# Variants of a minibinder against a Planctomycetota CoA-binding domain-containing protein

The target is a CoA-binding domain-containing protein from Planctomycetota.

Target sequence: MSDAISLFLSAPTYAVAGASARQHKYGNKVFRALIGSGRTAYPLNPITEEIEGHQAYPRIQDLPTVPEAVSIITPPEVTRKVVADAIDAGVKHLWMQPGAEDDEASQAAREAGLTVIDDGSCILVLLARE

Starting binder sequence: ERYREFYRNYEEESREYLRRFYEAVERGDEEEAYRVAEEMSERFGRLFPGIDYYPEYAEYLLRERRRR

Computed backbone of the complex, before any changes:
């Protein structure tokens, strides 16, 4: 397990970008996996106020606390916005799932001191190995 | 290696979908925007989870357009 993956999975608080009102979406699976593992997680969605029975928030800045880690399962142009918010809020760790990567966002996050997982690693696989 | 190859092929194949998607959003063609987003998600979303979200992004973009 890489150092970045270990750091991400050891965070005390998480946000998930990419969950929605449609429960079968990949972001919803990630959110449920984090909660089911006993982790504290918040779903981010700009429209929907409740996801999987939990309050959803439009942006990282709206969360009740700053999450240390953000799991990103969104189109790259949405990823760029989430990463900008994460940097501004003081997030420490990012995990972009396949299809969610954005090279400029990754570079900006790393330059700001965040760890970034953007190598195709799947968080669901790693959580299942716990 | 194989991940980069799949990602590169995705980018090449998805370019036309993304052109159609953004053109439909720009002109307010909601039916076409949703249709392209759902097709993209169905075709690529299993291997590229970030793409699975395009229908939700379409809803957001179309709502933003209506507010103008």
């Amino acid at each position: 397990m890489s150092d970045a993956i270990s750091l991400f999975l050891s965070a005390p608080t998480y946000a998930v970008a990419g969950a929605s009102a449609r429960q079968h979406k990949y972001g919803n699976k990630v959110f449920r996996a984090l909660i089911g593992s006993g982790r504290t997680a918040y779903p981010l969605n700009p429209i929907t106020e409740e996801i999987e029975g939990h309050q959803a928030y439009p942006r990282i800045q709206d969360l009740p606390t700053v999450p240390e880690a953000v799991s990103i399962i969104t189109p790259p142009e949405v990823t760029r916005k989430v990463v900008a918010d994460a940097i501004d809020a003081g997030v420490k760790h990012l995990w972009m799932q396949p299809g969610a990567e954005d090279d400029e966002a990754s570079q900006a996050a790393r330059e700001a001191g965040l760890t970034v997982i953007d190598d195709g690693s799947c968080i669901l696989v790693l959580l299942a190995r716990e | 290696e194989r991940y980069r190859e799949f990602y590169r092929n995705y980018e090449e194949e998805s370019r036309e979908y993304l052109r159609r998607f953004y053109e439909a959003v720009e002109r307010g063609d909601e039916e076409e925007a949703y249709r392209v987003a759902e097709e993209m998600s169905e075709r690529f979303g299993r291997l590229f989870p970030g793409i699975d979200y395009y229908p939700e992004y379409a809803e957001y973009l179309l709502r933003e357009r209506r507010r103008r």

All structures and effects described here are computational predictions that have not been checked by experiment.

## Glycine 50 to alanine

Changing glycine 50 to alanine in helix 3 of the binder is predicted to be neutral. Ala50 keeps the backbone hydrogen bond that glycine makes with target Pro98 and adds packing against target Ile73, Thr74, Gly99 and Ala100. Elsewhere, binder Tyr3 reaches target Glu101, while binder Tyr53 loses its hydrogen bond to target Asn45. A methyl group appears to fit without net benefit, so the starting design remains the parent, the best design so far and the basis of the next variant.

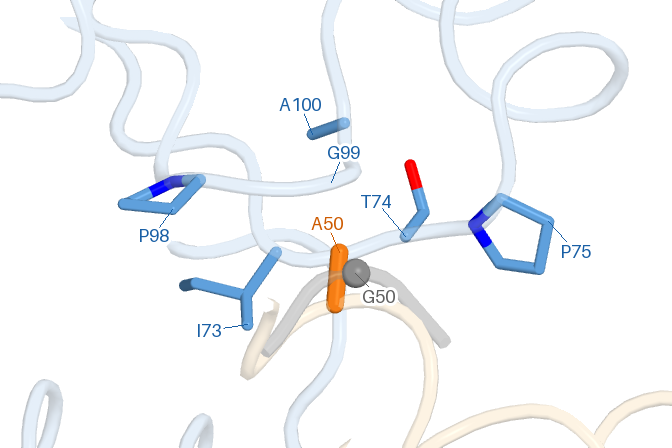
Glycine 50 to alanine, with the old residue in gray, the new side chain in orange and target Ile73, Thr74, Pro98, Gly99 and Ala100 in blue. Only one of the repeated predictions is pictured each time, with dashes for its possible hydrogen bonds; the text follows the consensus of the predictions, so the two can differ.

## Glycine 50 to valine

Predicted binding is greatly reduced by changing binder glycine 50 to valine. Val50 touches target Ile73, Thr74 and Gly99, but the backbone hydrogen bond to Pro98 is gone. Binder Phe48 also loses contact with target Pro98 and Gly99, and binder Pro49 with Pro98. The branched side chain probably pushes this stretch of binder away from the target loop.

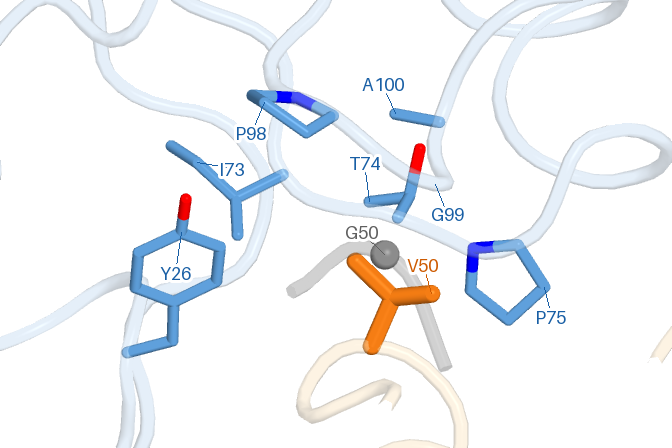
Glycine 50 to valine, beside target Ile73, Thr74, Pro98 and Gly99.

## Glycine 50 to tyrosine

The change of binder glycine 50 to tyrosine is predicted to be strongly deleterious. The variant cannot be placed reliably on the target, so its contacts are unknown. Together with the alanine and valine variants, this suggests that a backbone close enough to bond with target Pro98 leaves room for little more than a methyl group.

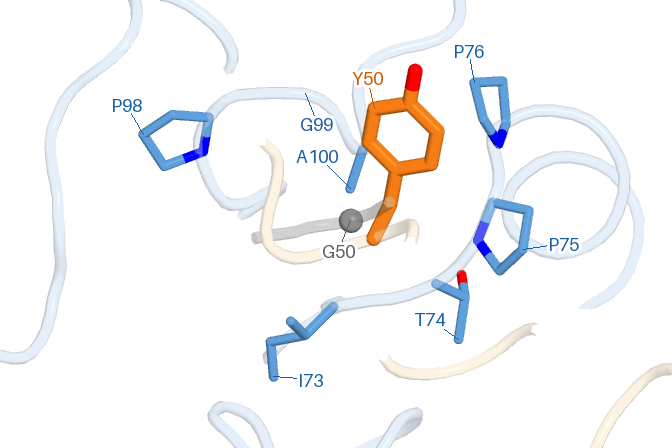
Glycine 50 to tyrosine, with target Ile73 to Pro76 and Pro98 to Ala100.

## Phenylalanine 48 to aspartate and aspartate 52 to asparagine

Changing binder phenylalanine 48 to aspartate and aspartate 52 to asparagine is predicted to diminish binding sharply. In the parent, Phe48 lies in a loop against target Pro98 and Gly99. Asp52, in helix 3, forms a salt bridge and a backbone hydrogen bond with target Lys25, and also bonds to the backbone of target Tyr26. The variant has no dependable modelled arrangement. Putting charge on a packing surface and removing it from a salt bridge could both be costly, but their effects cannot be separated.

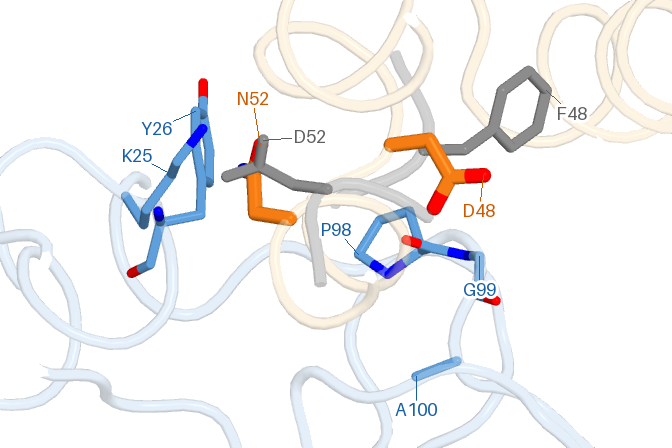
Phenylalanine 48 to aspartate and aspartate 52 to asparagine, with target Lys25, Tyr26, Pro98 and Gly99.

## Aspartate 52 to tryptophan

With binder aspartate 52 changed to tryptophan, predicted binding is greatly reduced. The geometry of the complex is too uncertain to assign new contacts. Tryptophan cannot form the salt bridge with target Lys25, and its bulky ring probably fits poorly where a small carboxylate meets the backbone of target Tyr26.

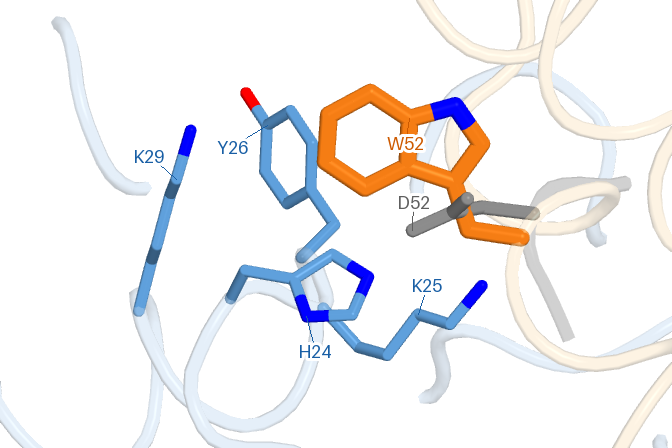
Aspartate 52 to tryptophan, near target His24, Lys25, Tyr26 and Lys29.

## Tyrosine 7 to arginine and glutamate 56 to aspartate

Changing binder tyrosine 7 to arginine and glutamate 56 to aspartate is predicted to boost binding. Tyr7, in helix 1, has no persistent target contact, whereas Arg7 lies against target Glu101 and forms a salt bridge with Asp103, complementing an acidic patch. In helix 3, the shorter Asp56 keeps the hydrogen bond to target Ser20 and the salt bridge with Arg22 but gives up those contacts that glutamate makes with Lys25.

Binder Glu59 replaces Glu38 as a partner of target Arg22, binder Tyr3 gains contact with target Glu101, and binder Tyr53 loses its bond to target Asn45. Either change may contribute to the gain. Both are carried forward in the new parent.

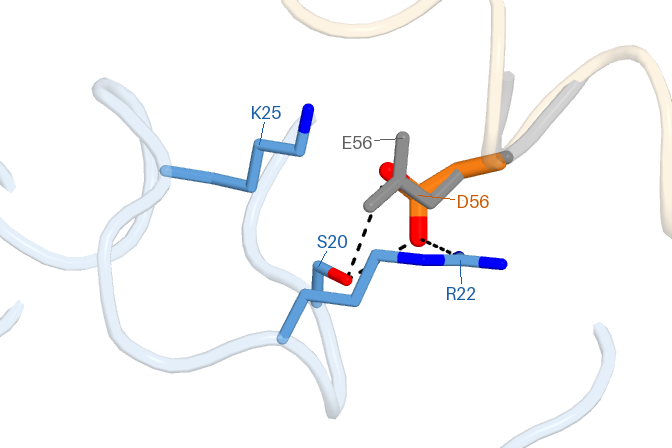
Glutamate 56 to aspartate, with target Ser20, Arg22 and Lys25.

## Glutamate 1 to serine

Predicted binding is improved by changing glutamate 1 to serine at the binder's N terminus. Neither residue makes a lasting contact with the target, so the contacts do not explain the result. This variant becomes the parent.

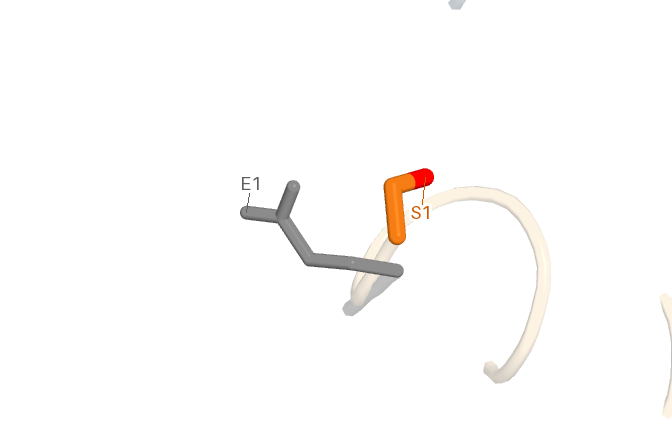
Glutamate 1 to serine, with no target residue close enough to show.

## Asparagine 9 to arginine

Changing binder asparagine 9 to arginine leaves predicted binding essentially unchanged. This helix 1 position does not engage the target with either side chain. Binder Asp56 loses its packing against target Arg22 at no evident cost, and the parent is retained.

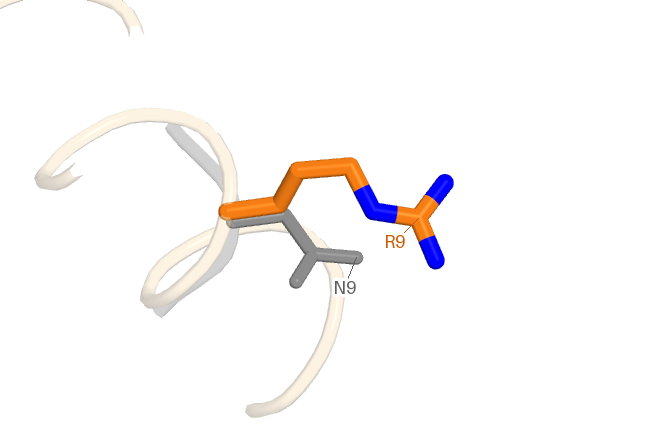
Asparagine 9 to arginine, with no target residue nearby.

## Serine 41 to arginine and isoleucine 51 to histidine

Together, the binder changes serine 41 to arginine and isoleucine 51 to histidine are predicted to be strongly deleterious. Ser41, in helix 2, hydrogen-bonds to target Lys25, whereas Arg41 puts a positive charge beside that lysine. In helix 3, His51 rests on target Pro75 in place of the Gly99 contact made by isoleucine.

Helix 1 contacts also shift. Binder Tyr3 loses its packing against target Pro98, Asp119 and Gly120, while binder Tyr3, Arg7 and Tyr10 make new contacts with the target's Gly99 backbone, Glu101 backbone and Pro76, respectively. Charge repulsion and disturbed packing are both plausible causes, and neither change can be blamed alone.

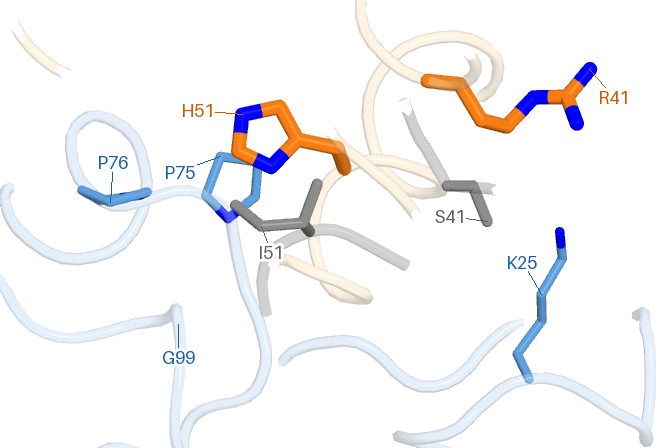
Serine 41 to arginine and isoleucine 51 to histidine, with target Lys25, Pro75, Pro76 and Gly99.

## Phenylalanine 6 to methionine

The change of binder phenylalanine 6 to methionine is predicted to be neutral. One hydrophobic side chain replaces another in helix 1, and neither touches the target consistently. The parent keeps Phe6.

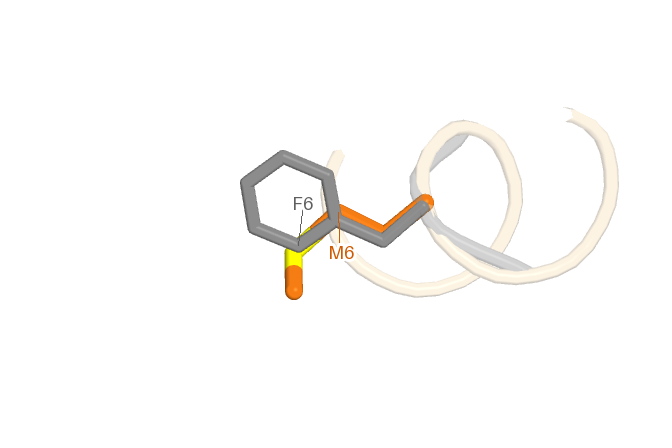
Phenylalanine 6 to methionine, with no target residue within drawing range.

## Tyrosine 3 to serine and arginine 7 to tyrosine

Predicted binding is reduced on changing binder tyrosine 3 to serine and arginine 7 to tyrosine. In the parent, Tyr3 of helix 1 lies across target Pro98, Glu101, Asp119 and Gly120 and hydrogen-bonds to Glu101, while Arg7 pairs with target Asp103. Neither replacement maintains contact with the target. Packing is also lost between binder Phe48, Ile51 and Asp56 and target Pro98, Gly99 and Arg22, respectively. The two helix 1 residues appear to form an anchor, although the share of each is unresolved.

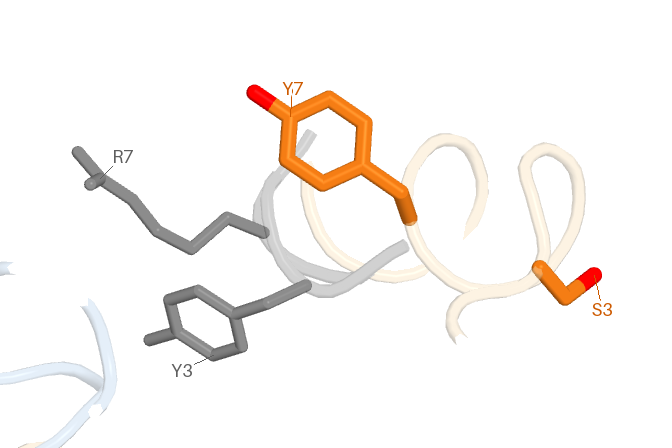
Tyrosine 3 to serine and arginine 7 to tyrosine, with the old binder overlaid on the new pose and no target residue close enough to show.

## Tyrosine 53 to lysine

Changing binder tyrosine 53 to lysine is predicted to diminish binding. The helix 3 tyrosine sits against target Gly18, Thr74 and Pro75. Lys53 runs along target Ile73, Thr74 and Pro75 and hydrogen-bonds to the backbones of Gly18 and Gly27, but neighboring binder Asp52 loses its salt bridge and backbone hydrogen bond with target Lys25. The new bonds apparently do not make up for the missing ring and the disruption next door.

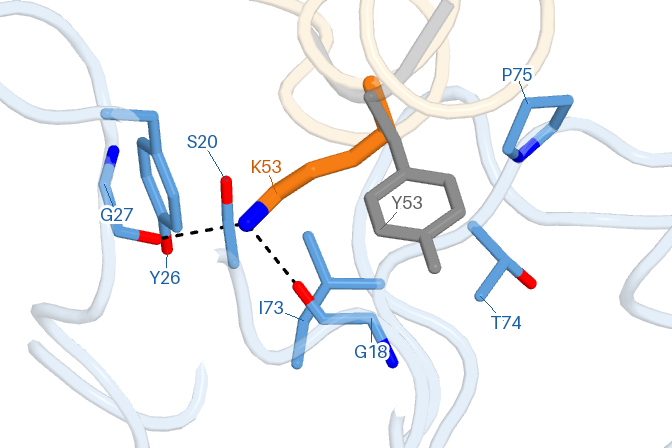
Tyrosine 53 to lysine, among target Gly18, Gly27, Ile73, Thr74 and Pro75.

## Aspartate 52 to arginine and tyrosine 57 to leucine

Predicted binding is sharply reduced when binder aspartate 52 is changed to arginine and tyrosine 57 to leucine. Arg52 keeps only the backbone hydrogen bond to target Lys25, losing the salt bridge and the contacts with Tyr26. Leu57, also in helix 3, preserves the tyrosine's packing against target Glu77 and Val78 and adds Pro75. Binder Ser41 loses its bond to target Lys25, and binder Ile51 and Asp56 lose packing. Charge reversal beside Lys25 seems the likelier cause, though this variant does not isolate it.

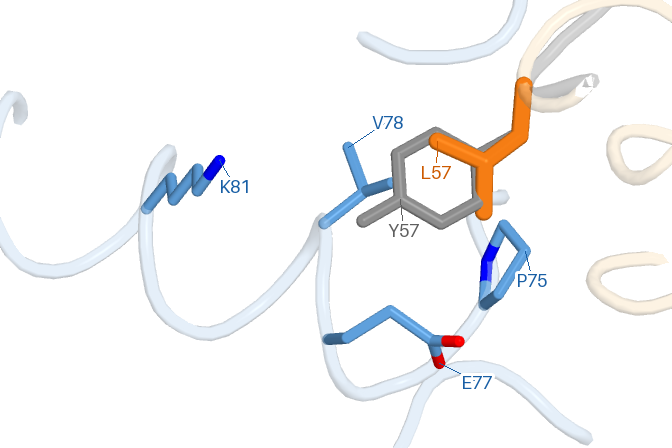
Tyrosine 57 to leucine, with target Pro75, Glu77, Val78 and Lys81.

## Tyrosine 57 to glutamate

Changing binder tyrosine 57 to glutamate is predicted to be neutral. Glu57 still touches target Val78 but no longer Glu77. Binder Pro55 gains contact with target Arg22, and binder Ile51 leaves target Gly99. An aromatic ring thus seems dispensable here. The change is not carried forward.

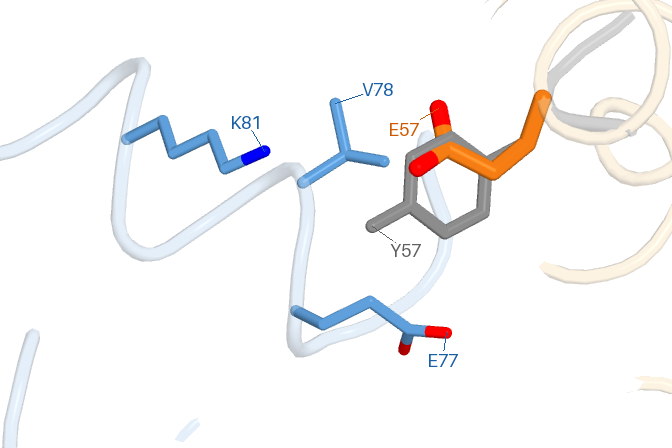
Tyrosine 57 to glutamate, beside target Glu77, Val78 and Lys81.

## Arginine 7 to asparagine and aspartate 56 to glutamine

The binder changes arginine 7 to asparagine and aspartate 56 to glutamine are jointly predicted to be deleterious. Asn7 reaches neither Glu101 nor Asp103 of the target. Gln56 touches target Ser20 and hydrogen-bonds to Arg22 and Asn45, but cannot form aspartate's salt bridge with Arg22. Binder Tyr3 and Ile51 lose packing, while binder Glu38 pairs with target Lys25 and binder Pro55 meets target Arg22. The result suggests that complementary charge matters at one or both changed positions.

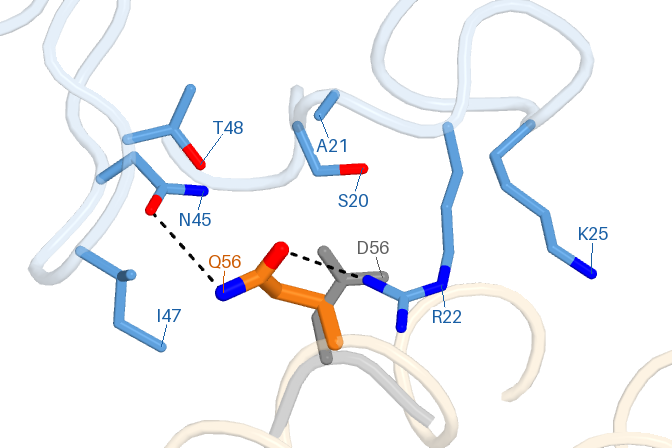
Aspartate 56 to glutamine, near target Ser20, Arg22, Lys25 and Asn45.

## Isoleucine 51 to alanine

Changing binder isoleucine 51 to alanine is predicted to be beneficial. Ile51 touches target Gly99, whereas Ala51 has no stable target contact. Further along helix 3, binder Pro55 gains packing against target Arg22, and binder Asp56 trades its packing on that arginine for a hydrogen bond to target Asn45. The smaller side chain may let the helix settle more favorably. This variant becomes the parent.

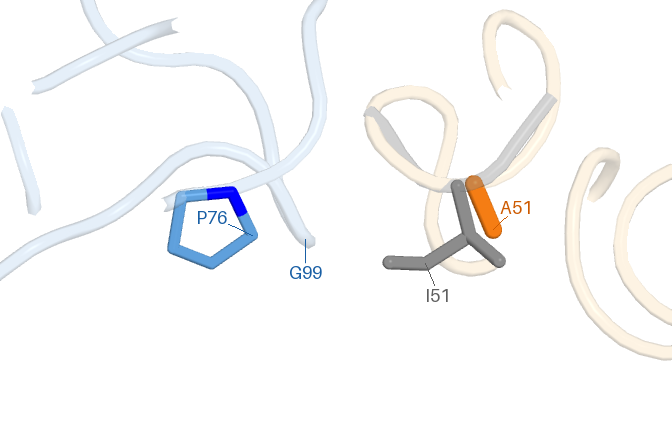
Isoleucine 51 to alanine, with target Pro76 and Gly99.

## Tyrosine 3 to arginine

The change of binder tyrosine 3 to arginine is predicted to diminish binding greatly. Arg3 forms a salt bridge with target Glu101, bonds to the Asp119 backbone and still lies against Asp119 and Gly120, while binder Asp56 gains contact with target Ile47. However, the tyrosine's packing against target Pro98 and Glu101 is lost. A flat ring may suit this surface better than a flexible charged chain, although the contacts only partly explain so large an effect.

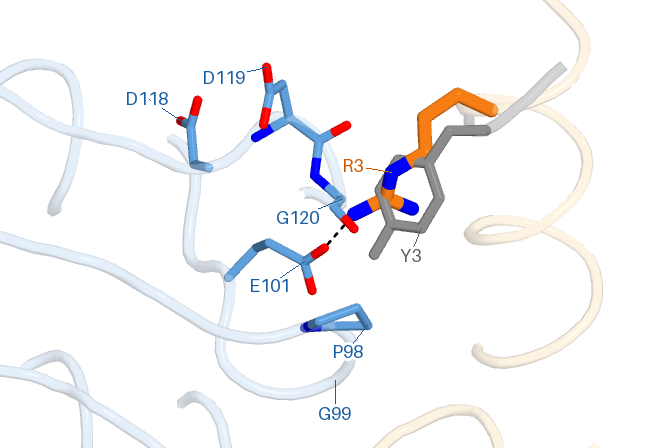
Tyrosine 3 to arginine, with target Pro98, Glu101, Asp119 and Gly120.

## Final design

The best design carries glutamate 1 to serine, tyrosine 7 to arginine, isoleucine 51 to alanine and glutamate 56 to aspartate. Its predicted binding is greatly improved over the starting design, and its interface is modelled with confidence.

Final binder sequence: SRYREFRRNYEEESREYLRRFYEAVERGDEEEAYRVAEEMSERFGRLFPGADYYPDYAEYLLRERRRR

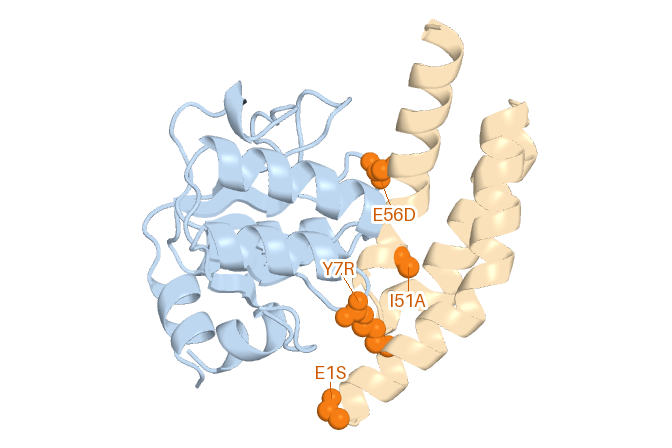
The final complex, with the target in pale blue, the binder in pale orange and side chains that differ from the start as orange spheres.

## What the predictions favor against this target

Binder helix 3 and the loop before it carry most of the interface. The predictions favor glycine or alanine at position 50, where the backbone bonds to target Pro98, aspartate at 52 for target Lys25 and Tyr26, and tyrosine over lysine at 53, against target Gly18, Thr74 and Pro75. Alanine is preferred to isoleucine at 51 despite making less contact. In helix 1, tyrosine is favored at position 3, across target Pro98, Glu101, Asp119 and Gly120.

Evidence from paired changes alone supports arginine at binder position 7 for target Asp103, aspartate at 56 for target Ser20 and Arg22, phenylalanine at 48 against target Pro98 and Gly99, and serine at 41 beside target Lys25. Binder positions 6, 9 and 57 each tolerate the single change tried.

The predictions disfavor branched or large side chains at binder position 50, loss of the carboxylate at 52 and, probably, positive charge next to target Lys25. They also disfavor exchanging the rings at binder positions 3 and 53 for long basic side chains, even when new salt bridges or hydrogen bonds form.